Q: The target is an immunity protein 35 domain-containing protein from Pseudonocardiaceae.

Target sequence: MNQQLTDDLRNVDFTTLVSRFVTDQAPRVFAVVVEYGEQTDAEIIGWGMELPCGAYMVTTDGRNQYVLTEPEHALRYVHSRTNTTPHLVWATPNPDK

Starting binder: GKKEPEYRVIIWIYKDGATDKSPPSDDPDDPLPDEVVRRIPFTVKGISAIDLVAALFDLRADLKSQGIKDVDFKIIDLN

Computed backbone of the complex, before any changes:
């Protein structure tokens, strides 16, 4: 038990401690992906992060930013064309999802 | 010359339990979708994108404290 944190505190320098803290606090990152056709082509059109206060997203063309109630709302703002399907794709796997 | 940053902001306030239908229009002259209570567009100048984002998160928290739970903001870069 009593393992990594105890060892870290014994030999820690400031930069290592800060880096570990940042890594533990890192928000989850997602992409908004548009699928063209059925498994034919795909495009990342936006990147975002989940925050305690909601979510923040930017479009890859740099023209639009969003402050969202939650990550799933990103899909509201994808303009659908014939034969397109928007997806919310997490850059890191969710263990229970 | 020196360009001031300029952004168009759209506030979307949704009815509770709103479901996806189609993306709402940014155009204030277009009909408001059934799931949207308010669409409030405005333009800001002289604020950085980071400061604008921070201000909008603060506004969202304030609206949430007033019982307005489903609010999104779109920021259009006019630069």
């Amino acid at each position: 038990m009593n393992q990594q944190l105890t060892d870290d505190l014994r030999n820690v320098d400031f930069t290592t401690l800060v880096s570990r803290f940042v890594t533990d606090q890192a928000p989850r990152v997602f992409a908004v992906v548009v699928e063209y056709g059925e498994q034919t082509d795909a495009e990342i059109i936006g990147w975002g992060m989940e925050l305690p206060c909601g979510a923040y997203m930017v479009t890859t063309d740099g023209r639009n930013q969003y402050v969202l109630t939650e990550p799933e709302h990103a899909l509201r703002y994808v303009h659908s064309r014939t034969n397109t399907t928007p997806h919310l794709v997490w850059a890191t796997p969710n263990p229970d999802k | 010359g020196k360009k001031e940053p300029e952004y168009r902001v759209i506030i979307w306030i949704y009815k509770d339990g709103a479901t996806d239908k189609s993306p709402p229009s940014d155009d204030p002259d277009d009909p408001l979708p059934d799931e949207v209570v308010r669409r409030i567009p405005f333009t800001v100048k002289g604020i950085s994108a980071i400061d604008l984002v921070a201000a909008l998160f603060d506004l969202r928290a304030d609206l949430k404290s007033q019982g307005i739970k489903d609010v999104d903001f779109k920021i259009i870069d006019l630069n």

A: Every structure and binding outcome discussed here is a computational prediction, not a measurement.

Q: What does the binder mutation K21I do?

A: Predicted affinity is higher, so it is kept. Lys21, in a loop, has no lasting target contact, whereas isoleucine rests against the target's Arg76. Removing a positive charge near that arginine may also help.

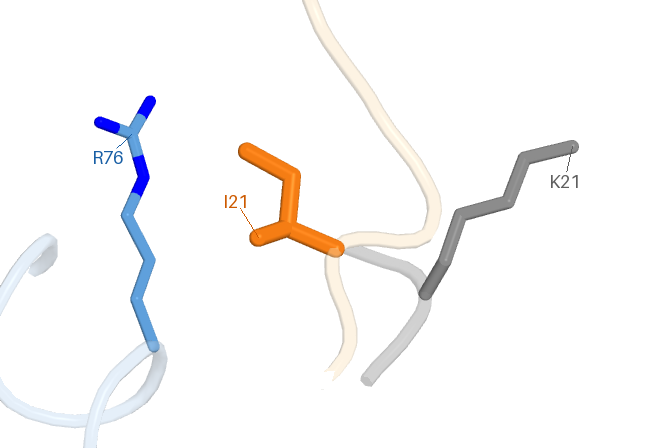
K21I beside target Arg76, with the old side chain gray, the new one orange and the target blue. Throughout, dashed lines are the polar contacts of just the one model drawn; the discussion ignores those that don't recur across predictions.

Q: What about L56R, F57R and D70L together?

A: This variant underperforms badly in silico and is dropped. Helix residue Phe57 lies against the target's Leu51, Cys53, Ala55, Tyr56 and Val67, a largely nonpolar patch that arginine fails to engage. Position 56 trades target Val67 for Thr69, Leu70 cannot form Asp70's salt bridge to target Arg76, and the binder shifts. Any of these could contribute.

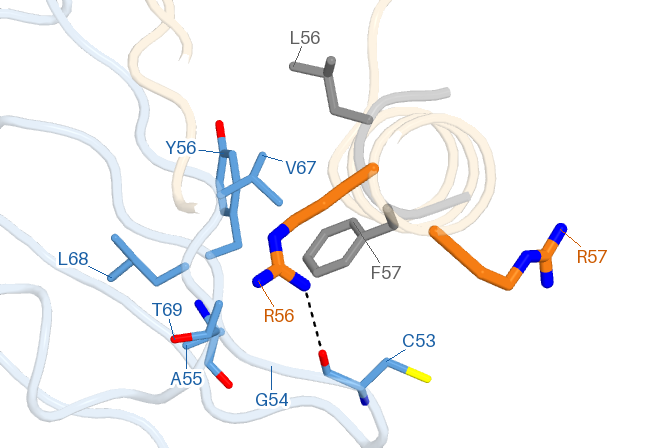
F57R and L56R near target Cys53, Tyr56, Val67 and Thr69.

Q: And L56E alone?

A: It is far inferior by the score, with no reliable placement of the binder. Leu56 touches the target's Val67, and a charge probably suits that greasy spot poorly.

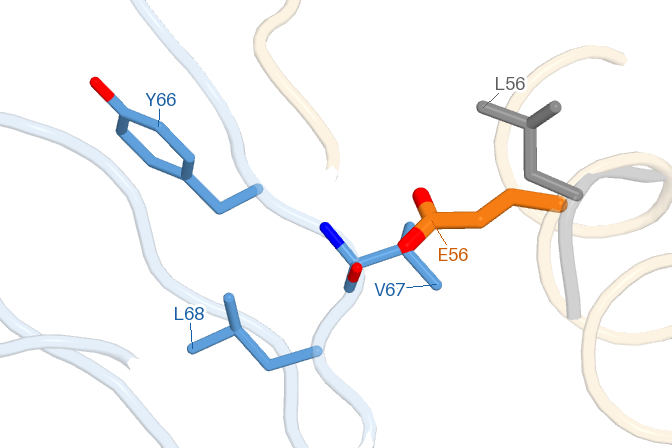
L56E laid onto the earlier pose, near target Tyr66, Val67 and Leu68.

Q: How do P23K, R38E and D77N fare?

A: They outperform the best design so far in silico, and all three carry forward. Like the proline, loop residue Lys23 touches target Val78 and His79, but it adds contact with Tyr77 and a backbone hydrogen bond to Arg76. Asn77 retains the backbone bond to target Arg63, while position 38 stays off the interface. No single mutation can be credited.

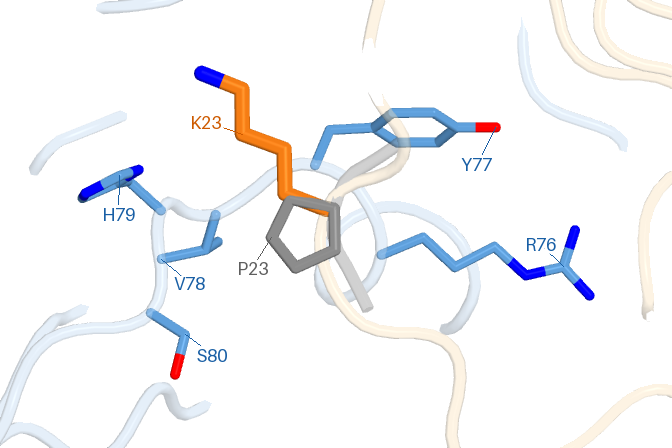
P23K alongside target residues Arg76 to Ser80.

Q: What happens with D72Q?

A: Predicted affinity is much lower. Asp72, in the binder's third strand, hydrogen-bonds to the target's Thr69 backbone, His73 and Tyr77, and forms a salt bridge with Arg76. The longer, neutral glutamine still bonds to Thr69 and His73 but loses the salt bridge and the Tyr77 bond, suggesting that a short acid matters here.

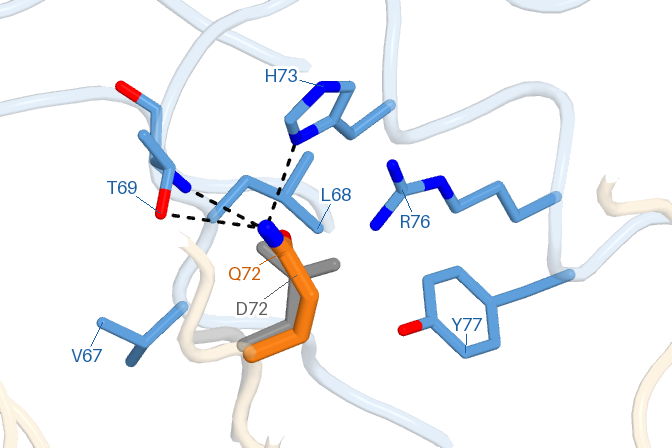
D72Q among target Thr69, His73, Arg76 and Tyr77.

Q: Suppose the mutations are A18W, K23V and K74N?

A: The score is essentially unchanged, so they are not adopted. Trp18, like alanine, only grazes target Arg76. Val23 keeps just the Val78 contact, while Asn74 gains hydrogen bonds to target Asn64 and the Gln65 backbone. Gains may offset losses, or these contacts may matter little.

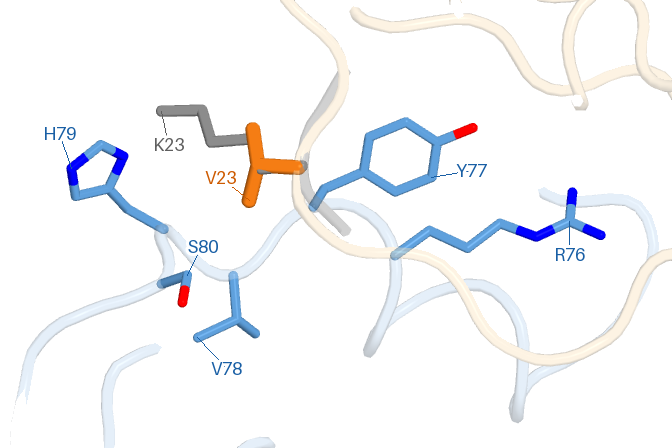
K23V alongside target residues Arg76 to Ser80.

Q: Does A49S change anything?

A: Predicted affinity holds level, and alanine stays. Either small side chain at this helix position merely brushes the target's Gln65.

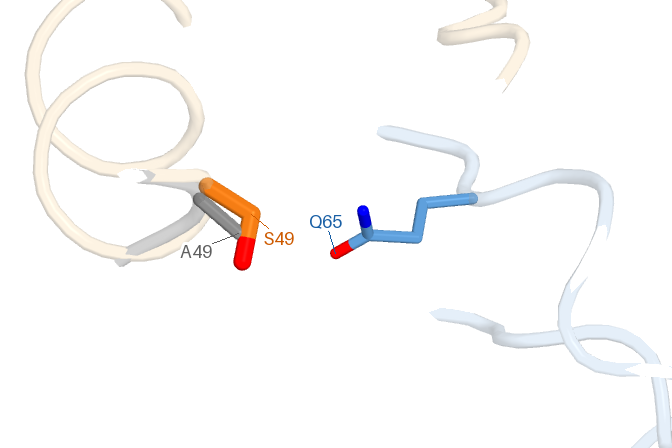
A49S near target Gln65.

Q: What comes of Y7D, K23R and F57V?

A: The variant is far inferior by the score, and its binding position is uncertain. Tyr7 only skims target Gln65, and arginine preserves Lys23's charge. Valine is probably too small to cover Phe57's patch, making it the likeliest cause, though it is not isolated.

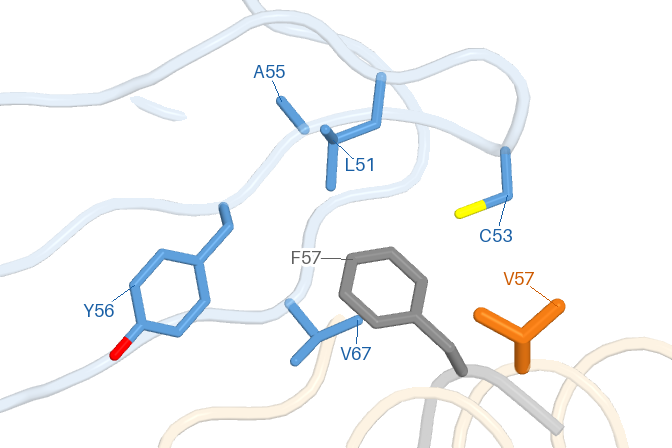
F57V facing target Leu51, Cys53, Ala55, Tyr56 and Val67.

Q: And K69E, D70Y and F73M?

A: Together they underperform in silico. Position 69 remains marginal, and Met73 preserves phenylalanine's backbone bond and contact with target Val67. Tyr70, however, gives up the salt bridge to target Arg76, and binder Lys23 loses Val78 and His79. Either loss could contribute.

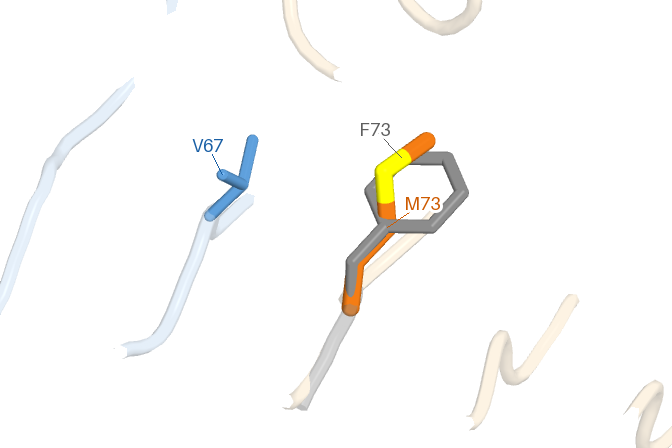
F73M beside target Val67.

Q: How does E35Q compare?

A: It ties by the score and is set aside. Neither side chain at this loop position holds a contact with the target.

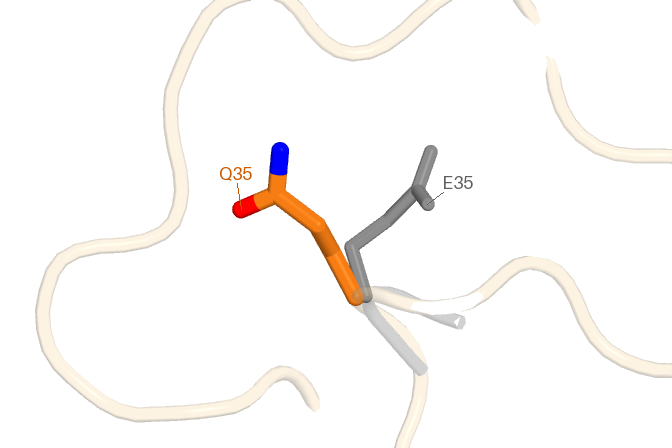
E35Q, with no target residue close enough to draw.

Q: What about L56I, F73L and K74Y?

A: Predicted affinity is far lower. Ile56 touches target Val67, and Tyr74 adds a hydrogen bond to Asn64. But Leu73 keeps only its backbone bond to Val67, while binder Val53 and Arg60 lose contact with target Tyr56 and Thr69, respectively. The helix and strand may fit the target less snugly.

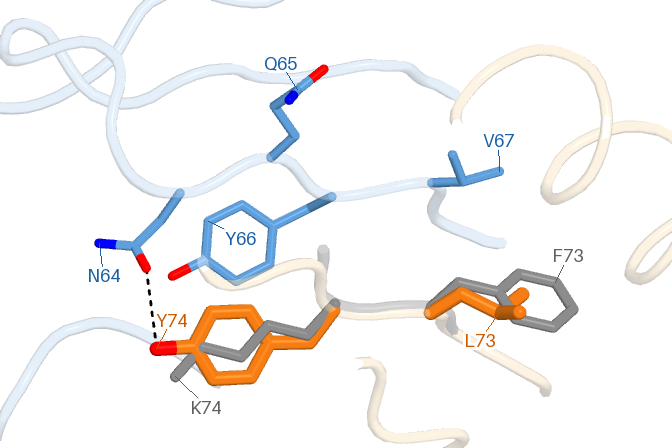
K74Y and F73L along target residues Asn64 to Val67.

Q: How do Y14I, V53I and K69L perform?

A: They underperform by a wide margin in silico. Ile53 adds contact with target Val67, and position 69 loses only a faint touch. Ile14, in the first strand, lacks the hydroxyl that bonds Tyr14 to target Tyr77, and binder Ile21 and Lys23 also lose contacts. Weaker support around target Arg76 and Tyr77 is a plausible cause.

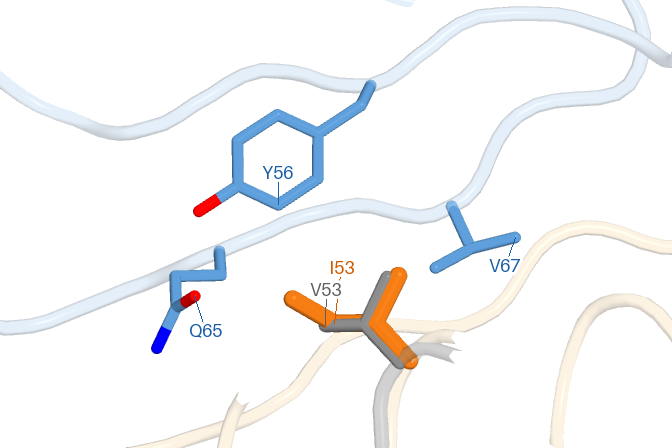
V53I near target Tyr56, Gln65 and Val67.

Q: What do K23P, F57L and N77E produce?

A: A variant that is inferior by the score. It binds in a different arrangement, with Pro23 at target Gln65 and Leu57 at His79, away from Phe57's patch. Glu77 leaves target Arg63 and bonds to Thr69, His73 and Tyr77, the partners of binder Asp72. That site seems to attract acids, but filling it this way does not compensate.

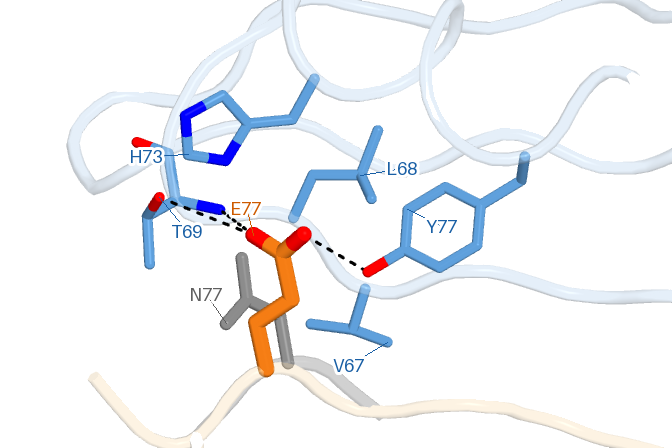
N77E near target Thr69, His73 and Tyr77, with the old binder laid onto the new pose.

Q: And I21E?

A: Predicted affinity is about the same, so isoleucine remains. Glutamate gives up the contact with target Arg76, and neighbouring binder contacts rearrange. The earlier gain at this position may therefore owe more to removing lysine than to adding isoleucine.

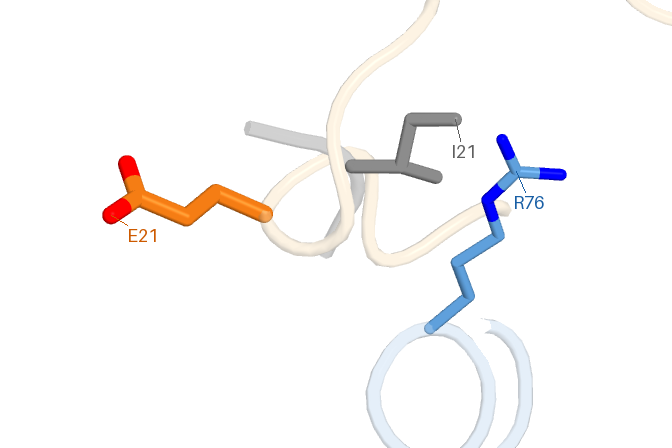
I21E near target Arg76.

Q: What is the effect of D72Y?

A: The variant underperforms severely in silico, and no trustworthy complex emerges. A bulky, uncharged ring probably cannot reproduce aspartate's network with target Thr69, His73, Arg76 and Tyr77.

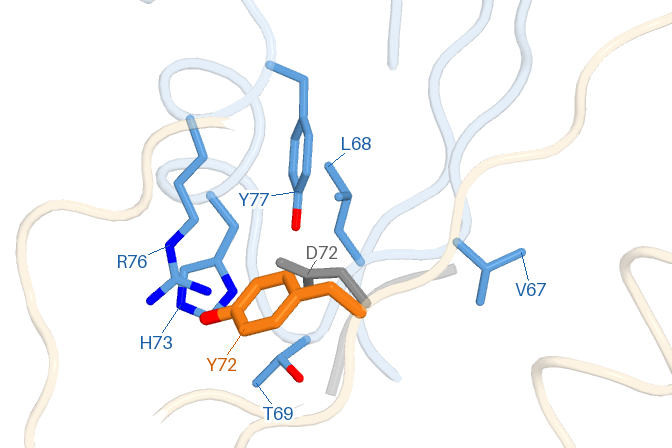
D72Y laid onto the earlier pose, among target Thr69, His73, Arg76 and Tyr77.

Q: How does V53N fare?

A: Predicted affinity is lower than for the best design so far. Asparagine hydrogen-bonds to target Gln65, but both it and binder Phe57 lose contact with target Tyr56. Nonpolar contact appears more valuable here than the new bond.

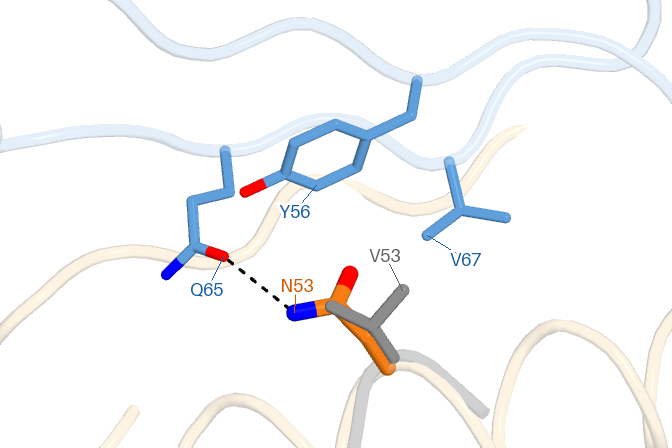
V53N near target Tyr56, Gln65 and Val67.

Q: Which design is best overall?

A: The one carrying K21I, P23K, R38E and D77N. It is far superior to the start by the score, with a confidently predicted interface.

Final sequence: GKKEPEYRVIIWIYKDGATDISKPSDDPDDPLPDEVVERIPFTVKGISAIDLVAALFDLRADLKSQGIKDVDFKIINLN

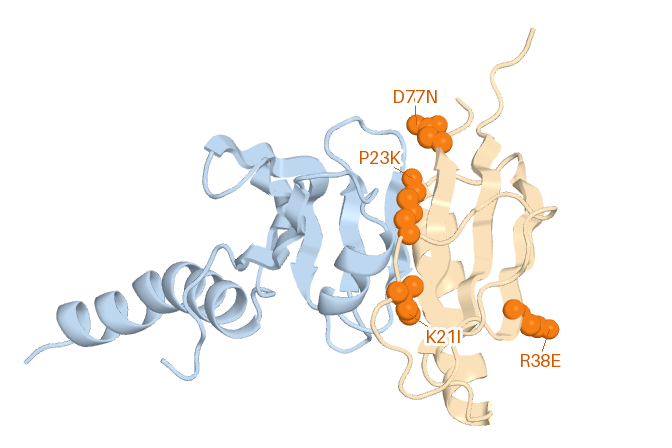
The final complex, target pale blue and binder pale orange, with side chains that differ from the start as orange spheres.

Q: What does this target want from a binder?

A: The predictions favor a strand whose positions 71, 73, 75 and 77 pair through the backbone with target Thr69, Val67, Gln65 and Arg63. They strongly favor aspartate at binder position 72, bonded to target His73, Arg76 and Tyr77. On the binder's helix, they favor nonpolar Val53 and Leu56 against target Tyr56 and Val67.

Binder Phe57, Phe73, Tyr14 and Asp70 also look worth keeping, although each is changed only alongside other mutations. Binder positions 21, 35 and 49 tolerate some variation. The predictions argue against lysine at 21, a polar residue at 53, a charge at 56, and a longer or bulkier neutral residue at 72.